User: The target is an HTH marR-type domain-containing protein from Streptomycetaceae.

Target sequence: MNTTSGLHDHLGYWLRRLSDEVHGRFEAELDRHGVTVSQWGVMISVFHGHDTTKAVAAHMDIDPGAVSRLVDRLAVKGLIRREPDPVSRRTVRLVLTEQGQSLVPELAEIADRNDTHYFGSLDADRRRQLEEWIRHLVGEAHPAPHTPPERSER

Starting minibinder: PLSPRQERIIRLMVSHTRYYLRYRRRSARGLARAGSEEERAAIRRSMEREARQFRRVNRQLLRRLQ

Computed backbone of the complex, before any changes:
């Protein structure tokens, strides 16, 4: 008996649907705090020590021009600033403002709650296995960096 | 034993401490290379500001841990 696979027979359909739901809820929650998902990515990257445009771009797997535009938006919001490095004055460092540093824990908790909302019903072993499989498939099958999707400025 | 949420907060605290220590080390080197007392005073004011910010954010993270 020969049958053609239906739309719901492919993991790609369910992965896209899950990704859209996870991202959409996260984006809506972040919007209430005045940042986009990409802007949060820059802030958390700087918070973890990636403090040049180049380092943030590498960490987020996006081009440095995109990072520069995100930093411009965050600077207008008073969450980040650019400073010359005190030793290597040609190097520009990205520094979270006091407001930016204080906001990071709130945004991290939003990310944690969103993660729990979608994945909290999985026990620790299943969560670890799921992460291992996804990282394996992404890392071996398609190692090339992605261009981030465009968003309206907010 | 710590919950997964508590573990993530602790990782944030560790990363924030590394962020602050890197800033402090750069500032110390900047003080060593400063060419004027005005430049040294500016670096010291920035270091004091960052120390206050670090303490405030660290307290915020500690409160979230509870």
């Amino acid at each position: 008996m020969n049958t053609t696979s239906g739309l719901h027979d492919h993991l790609g359909y369910w992965l896209r649907r899950l990704s859209d739901e996870v991202h959409g809820r996260f984006e809506a929650e972040l919007d209430r705090h005045g940042v986009t998902v990409s802007q949060w990515g820059v802030m958390i990257s700087v918070f973890h020590g990636h403090d040049t445009t180049k380092a943030v771009a590498a960490h987020m797997d996006i081009d440095p021009g995109a990072v520069s535009r995100l930093v411009d938006r965050l600077a207008v919001k008073g969450l980040i600033r650019r400073e010359p490095d005190p030793v290597s004055r040609r190097t520009v460092r990205l520094v979270l403002t006091e407001q930016g540093q204080s906001l990071v824990p709130e945004l991290a908790e939003i990310a944690d709650r969103n993660d729990t909302h979608y994945f909290g019903s999985l026990d620790a072993d299943r969560r670890r296995q799921l992460e291992e499989w996804i990282r394996h498939l992404v890392g071996e099958a398609h190692p090339a960096p992605h261009t981030p999707p465009e968003r309206s400025e907010r | 034993p710590l919950s997964p949420r508590q573990e993530r907060i602790i990782r944030l605290m560790v990363s924030h401490t590394r962020y602050y220590l890197r800033y402090r080390r750069r500032s110390a080197r900047g003080l060593a290379r400063a060419g004027s007392e005005e430049e040294r005073a500016a670096i010291r004011r920035s270091m004091e500001r960052e120390a206050r910010q670090f303490r405030r954010v660290n307290r915020q993270l500690l409160r979230r841990l509870q």

Advisor: Every structure and every verdict on binding here comes from prediction, not measurement.

User: With the starting design as the template, what does Arg56Tyr do? The binder's Arg56, on helix 2, lies against the target's Glu98 and forms a salt bridge with it.

Advisor: The modelled interface stays about level. The tyrosine cannot be placed with confidence, so its contacts offer no explanation.

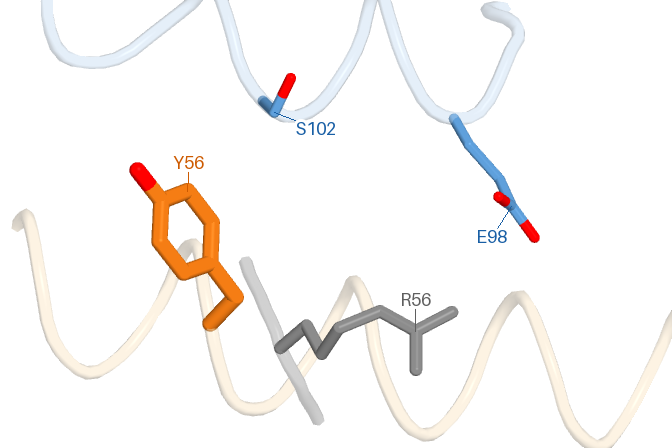
Arg56Tyr near target Glu98 and Ser102, with the old side chain in gray, the new one in orange and target residues in blue. Dashes in these pictures mark polar contacts in a single prediction; some don't hold up in repeat predictions, and the text doesn't count them.

User: What about Arg22Lys on helix 1, where the arginine rests on target Gly49?

Advisor: There is no real change. The lysine hydrogen-bonds to the Gly49 backbone and pairs with target Asp51, while binder Arg29 meets target Val87, but these contacts bring no evident advantage.

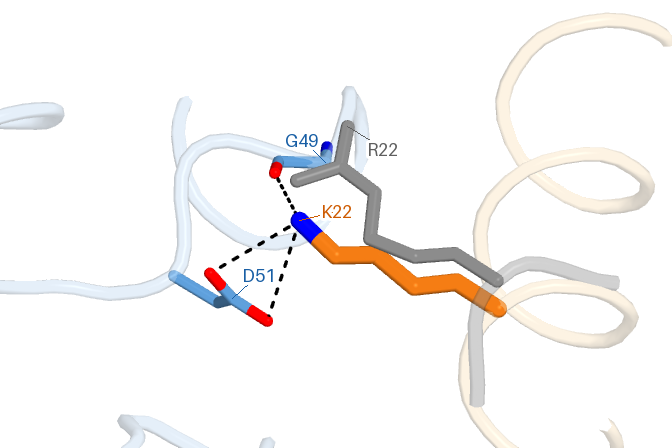
Arg22Lys beside target Gly49 and Asp51.

User: And Arg56Met, again replacing the partner of target Glu98?

Advisor: The modelled interface holds steady. Methionine only grazes target Glu98 and Ser102, and binder Arg29 reaches target Val87. The salt bridge seems dispensable in this template.

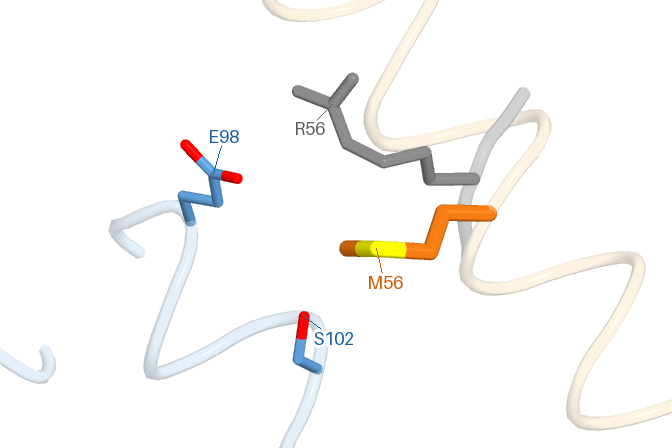
Arg56Met with target Glu98 and Ser102.

User: Binder Glu50, on helix 2, forms a salt bridge with target Arg81. How does Glu50Ala fare?

Advisor: About as well as the template. Alanine makes no lasting contact with the target, which suggests that this charge pair contributes little here.

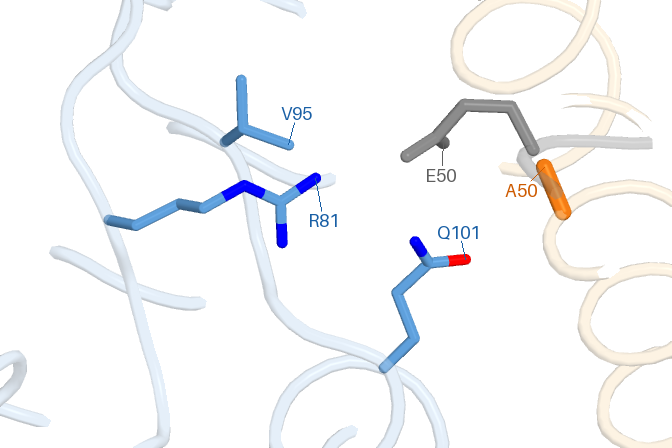
Glu50Ala near target Arg81, Val95 and Gln101.

User: His16Trp changes a helix 1 residue that touches target Phe47 and hydrogen-bonds to target Gln101. What happens?

Advisor: The modelled interface neither improves nor deteriorates. The tryptophan's position is uncertain, so it is unclear whether it replaces either contact.

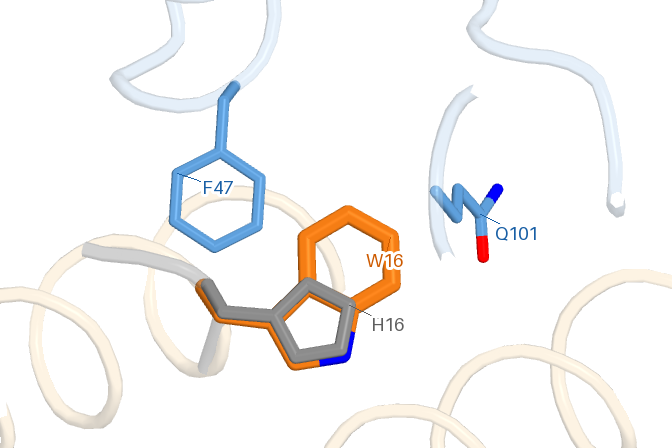
His16Trp with target Phe47 and Gln101.

User: What if Arg22Ala shortens the side chain lying on target Gly49?

Advisor: The result is much the same. Alanine has no consistent target contact, so this template apparently does not need a long, positive side chain there.

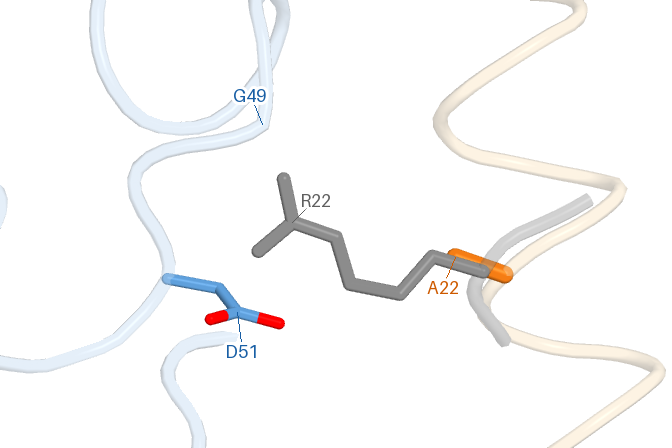
Arg22Ala near target Gly49 and Asp51.

User: Binder Leu12, on helix 1, sits against target Phe47. What does Leu12Gln do?

Advisor: The modelled interface improves greatly, and this variant becomes the template. Glutamine lies against target Pro105 and hydrogen-bonds to its backbone. Binder Tyr19 gains packing with target Leu96 and Gln101, and binder Arg22 bonds to the backbone of target Phe47. Meanwhile, binder Ser15 leaves target His48, and binder Gln53 and Gln60 lose their hydrogen bonds to target Gln101 and the Ser102 backbone, respectively. The new amide probably supplies a polar anchor that leucine cannot, letting the binder settle differently.

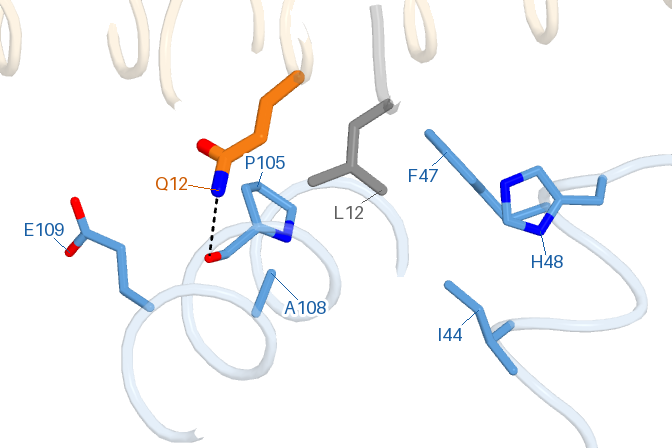
Leu12Gln among target Phe47, His48, Pro105 and Glu109.

User: In this template, binder Arg56 still touches and pairs with target Glu98. How does Arg56Tyr do here?

Advisor: The modelled interface deteriorates sharply, so arginine stays. Tyrosine contacts Glu98 but cannot form the salt bridge. Binder Glu50 and Gln53 gain hydrogen bonds to target Gln101, while binder Gln60 loses the one it makes to target Ser102 in this template. Since the same mutation is neutral in the starting design, the charge pair may matter more in the arrangement that comes with Gln12.

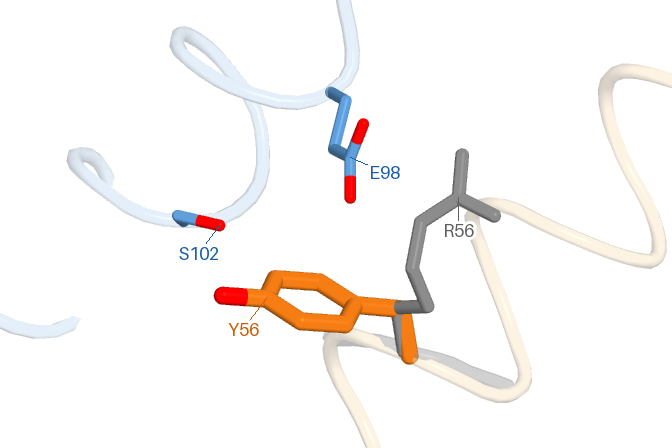
Arg56Tyr beside target Glu98 and Ser102.

User: What about Ser27Asp? That helix 1 serine only brushes target Pro86.

Advisor: This variant is far worse and is dropped. Aspartate forms a salt bridge with target Arg93. Binder Tyr23 trades its hydrogen bond to target Glu83 for contact with Arg93 and a bond to the backbone of target Leu94, and binder Arg26 comes off Pro86. The added charge seems to disturb neighbours worth more than the new pair.

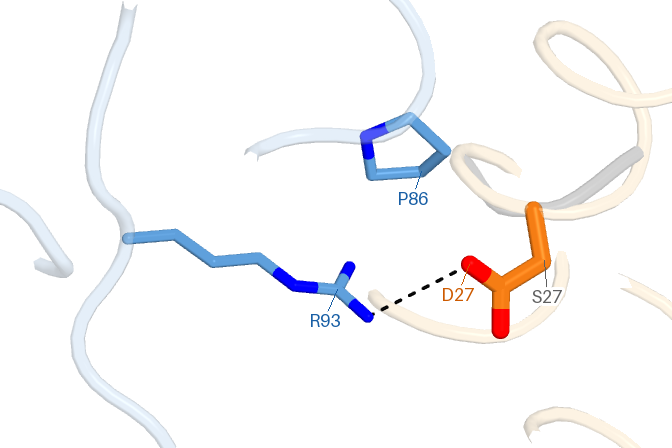
Ser27Asp with target Pro86 and Arg93.

User: Binder Arg49, on helix 2, pairs with target Glu83 but lies near the like charge of target Arg81. What does Arg49Gln give?

Advisor: The modelled interface deteriorates, and the template is kept. Glutamine hardly reaches Arg81, and the salt bridge is gone. The attraction to Glu83 likely outweighs the repulsion.

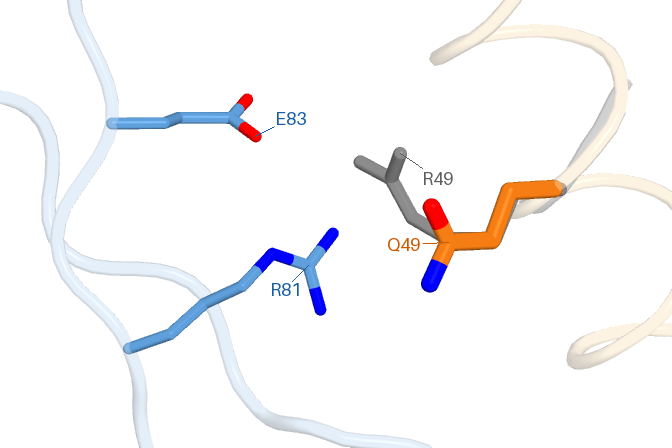
Arg49Gln near target Arg81 and Glu83.

User: And Gln53Ala, at a helix 2 position that leans on target Glu98?

Advisor: It brings a large improvement, so the template now carries Leu12Gln/Gln53Ala. Alanine still touches Glu98, binder Arg49 now packs against target Arg81, and binder Glu50 hydrogen-bonds to target Gln101. A small, helix-favoring residue may let helix 2 fit more snugly. The Glu50 bond alone is an unlikely explanation, because it also appears in the much poorer Arg56Tyr variant.

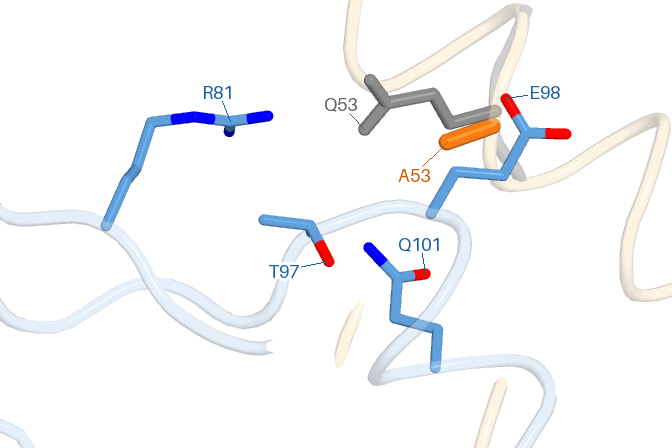
Gln53Ala among target Arg81, Thr97, Glu98 and Gln101.

User: Binder Ser15, on helix 1, currently contacts target Phe47. What happens with Ser15Ile?

Advisor: The modelled interface is essentially unchanged, so serine stays. Isoleucine touches both Phe47 and target His48, and binder Arg8 meets target Asp112, but the extra contact yields no clear benefit.

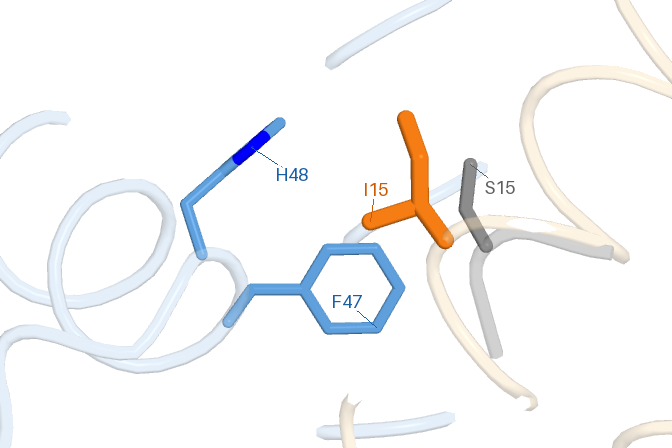
Ser15Ile beside target Phe47 and His48.

User: How about Arg33Met, where helix 1 meets target Val87?

Advisor: It makes little difference and is not carried forward. Methionine keeps the Val87 contact, which probably depends on the nonpolar length of the side chain more than on charge.

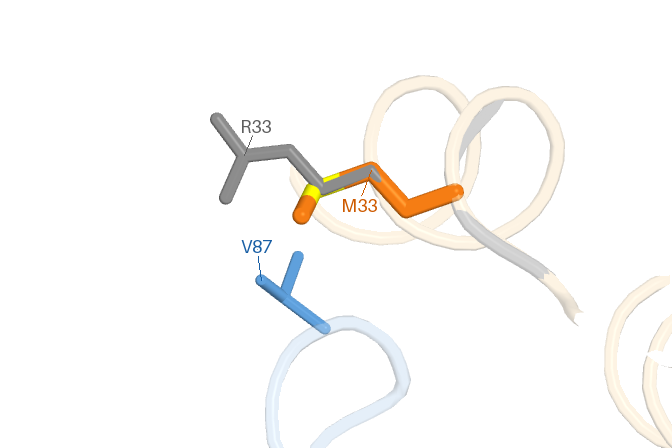
Arg33Met next to target Val87.

User: Binder Glu39, on helix 2, forms a salt bridge with target Arg89. What does Glu39Asp do?

Advisor: The variant matches the template, which stays as it is. Aspartate makes the same bridge, so the shorter acid appears to reach well enough.

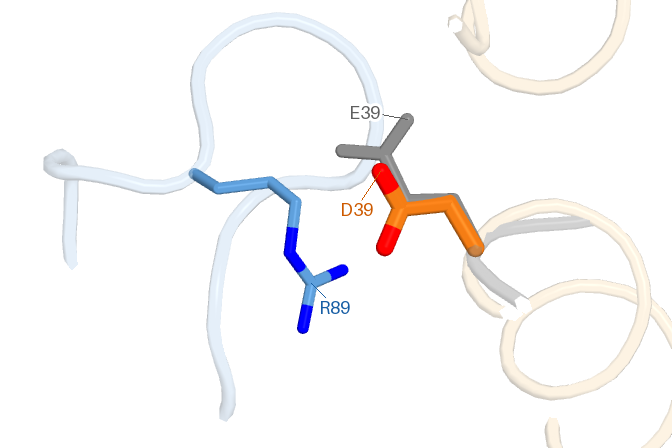
Glu39Asp with target Arg89.

User: And Val57Tyr? That helix 2 valine nestles against target Gln101 and Ser102.

Advisor: The modelled interface deteriorates badly, and valine is retained. Tyrosine contacts target Pro105 instead, and binder Gln60 loses its hydrogen bond to Ser102. The ring is probably too bulky for the space that valine fills.

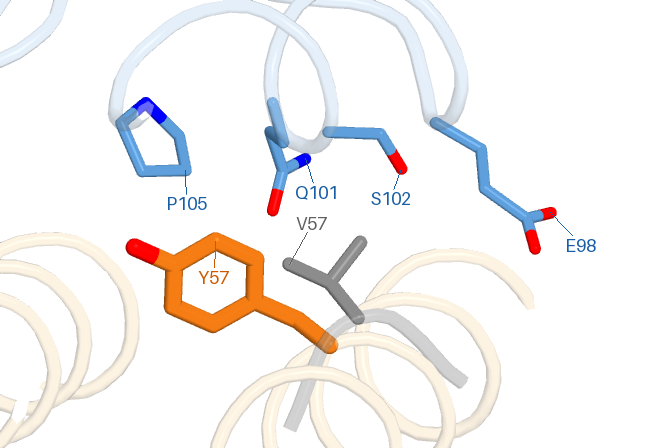
Val57Tyr among target Glu98, Gln101, Ser102 and Pro105.

User: Binder His16 still touches target Phe47 and bonds to target Gln101. How does His16Lys turn out?

Advisor: A large deterioration follows, so histidine stays. Lysine touches both residues and keeps a hydrogen bond to Gln101, so the contacts do not explain the loss. A flexible, charged side chain may be costly to hold at this site.

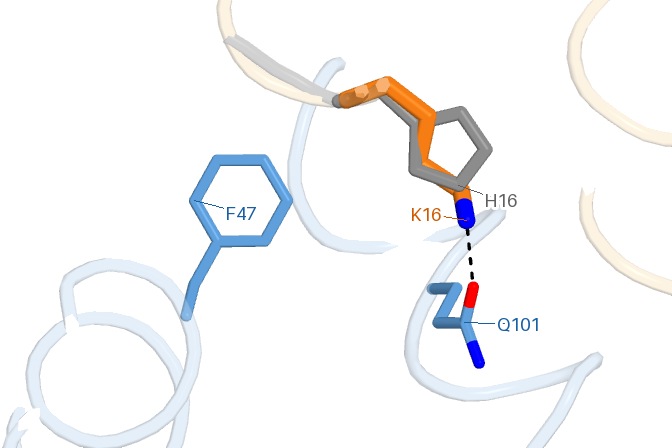
His16Lys beside target Phe47 and Gln101.

User: Which design is best overall?

Advisor: The Leu12Gln/Gln53Ala variant, whose interface is confidently modelled and predicted to be far better than that of the starting design.

Its sequence: PLSPRQERIIRQMVSHTRYYLRYRRRSARGLARAGSEEERAAIRRSMEREARAFRRVNRQLLRRLQ

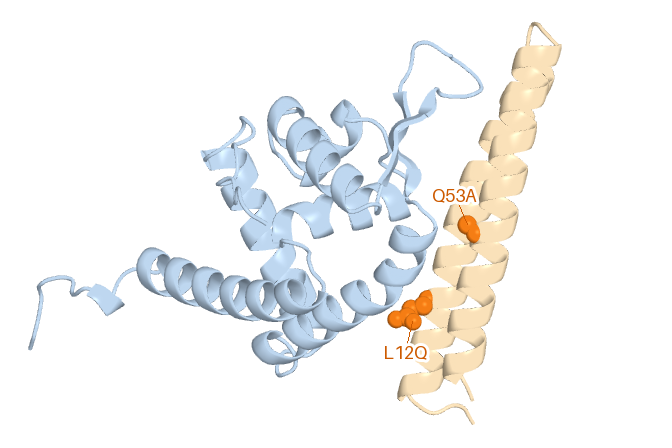
The whole complex, with the target in pale blue, the binder in pale orange and the side chains from Leu12Gln/Gln53Ala as orange spheres.

User: What does this target want from a binder?

Advisor: On binder helix 1, the predictions favor a glutamine at position 12 that can hydrogen-bond to the backbone of target Pro105, and histidine over lysine at 16, against target Phe47 and Gln101. Binder Tyr19, Tyr23 and Arg26 also engage the target, though no variant tests them.

On helix 2, they favor compact side chains facing target Glu98, Gln101 and Ser102: alanine at 53 and valine at 57. They also favor arginines at 49 and, once binder Gln12 is present, at 56, paired with target Glu83 and Glu98. Binder positions 15, 22, 33, 39 and 50 tolerate the replacements tried, although position 56 shows that tolerance can change with the template.

The predictions argue against aspartate at 27, lysine at 16, a bulky ring at 57, and exchanging the arginines at 49 and 56 for glutamine and tyrosine.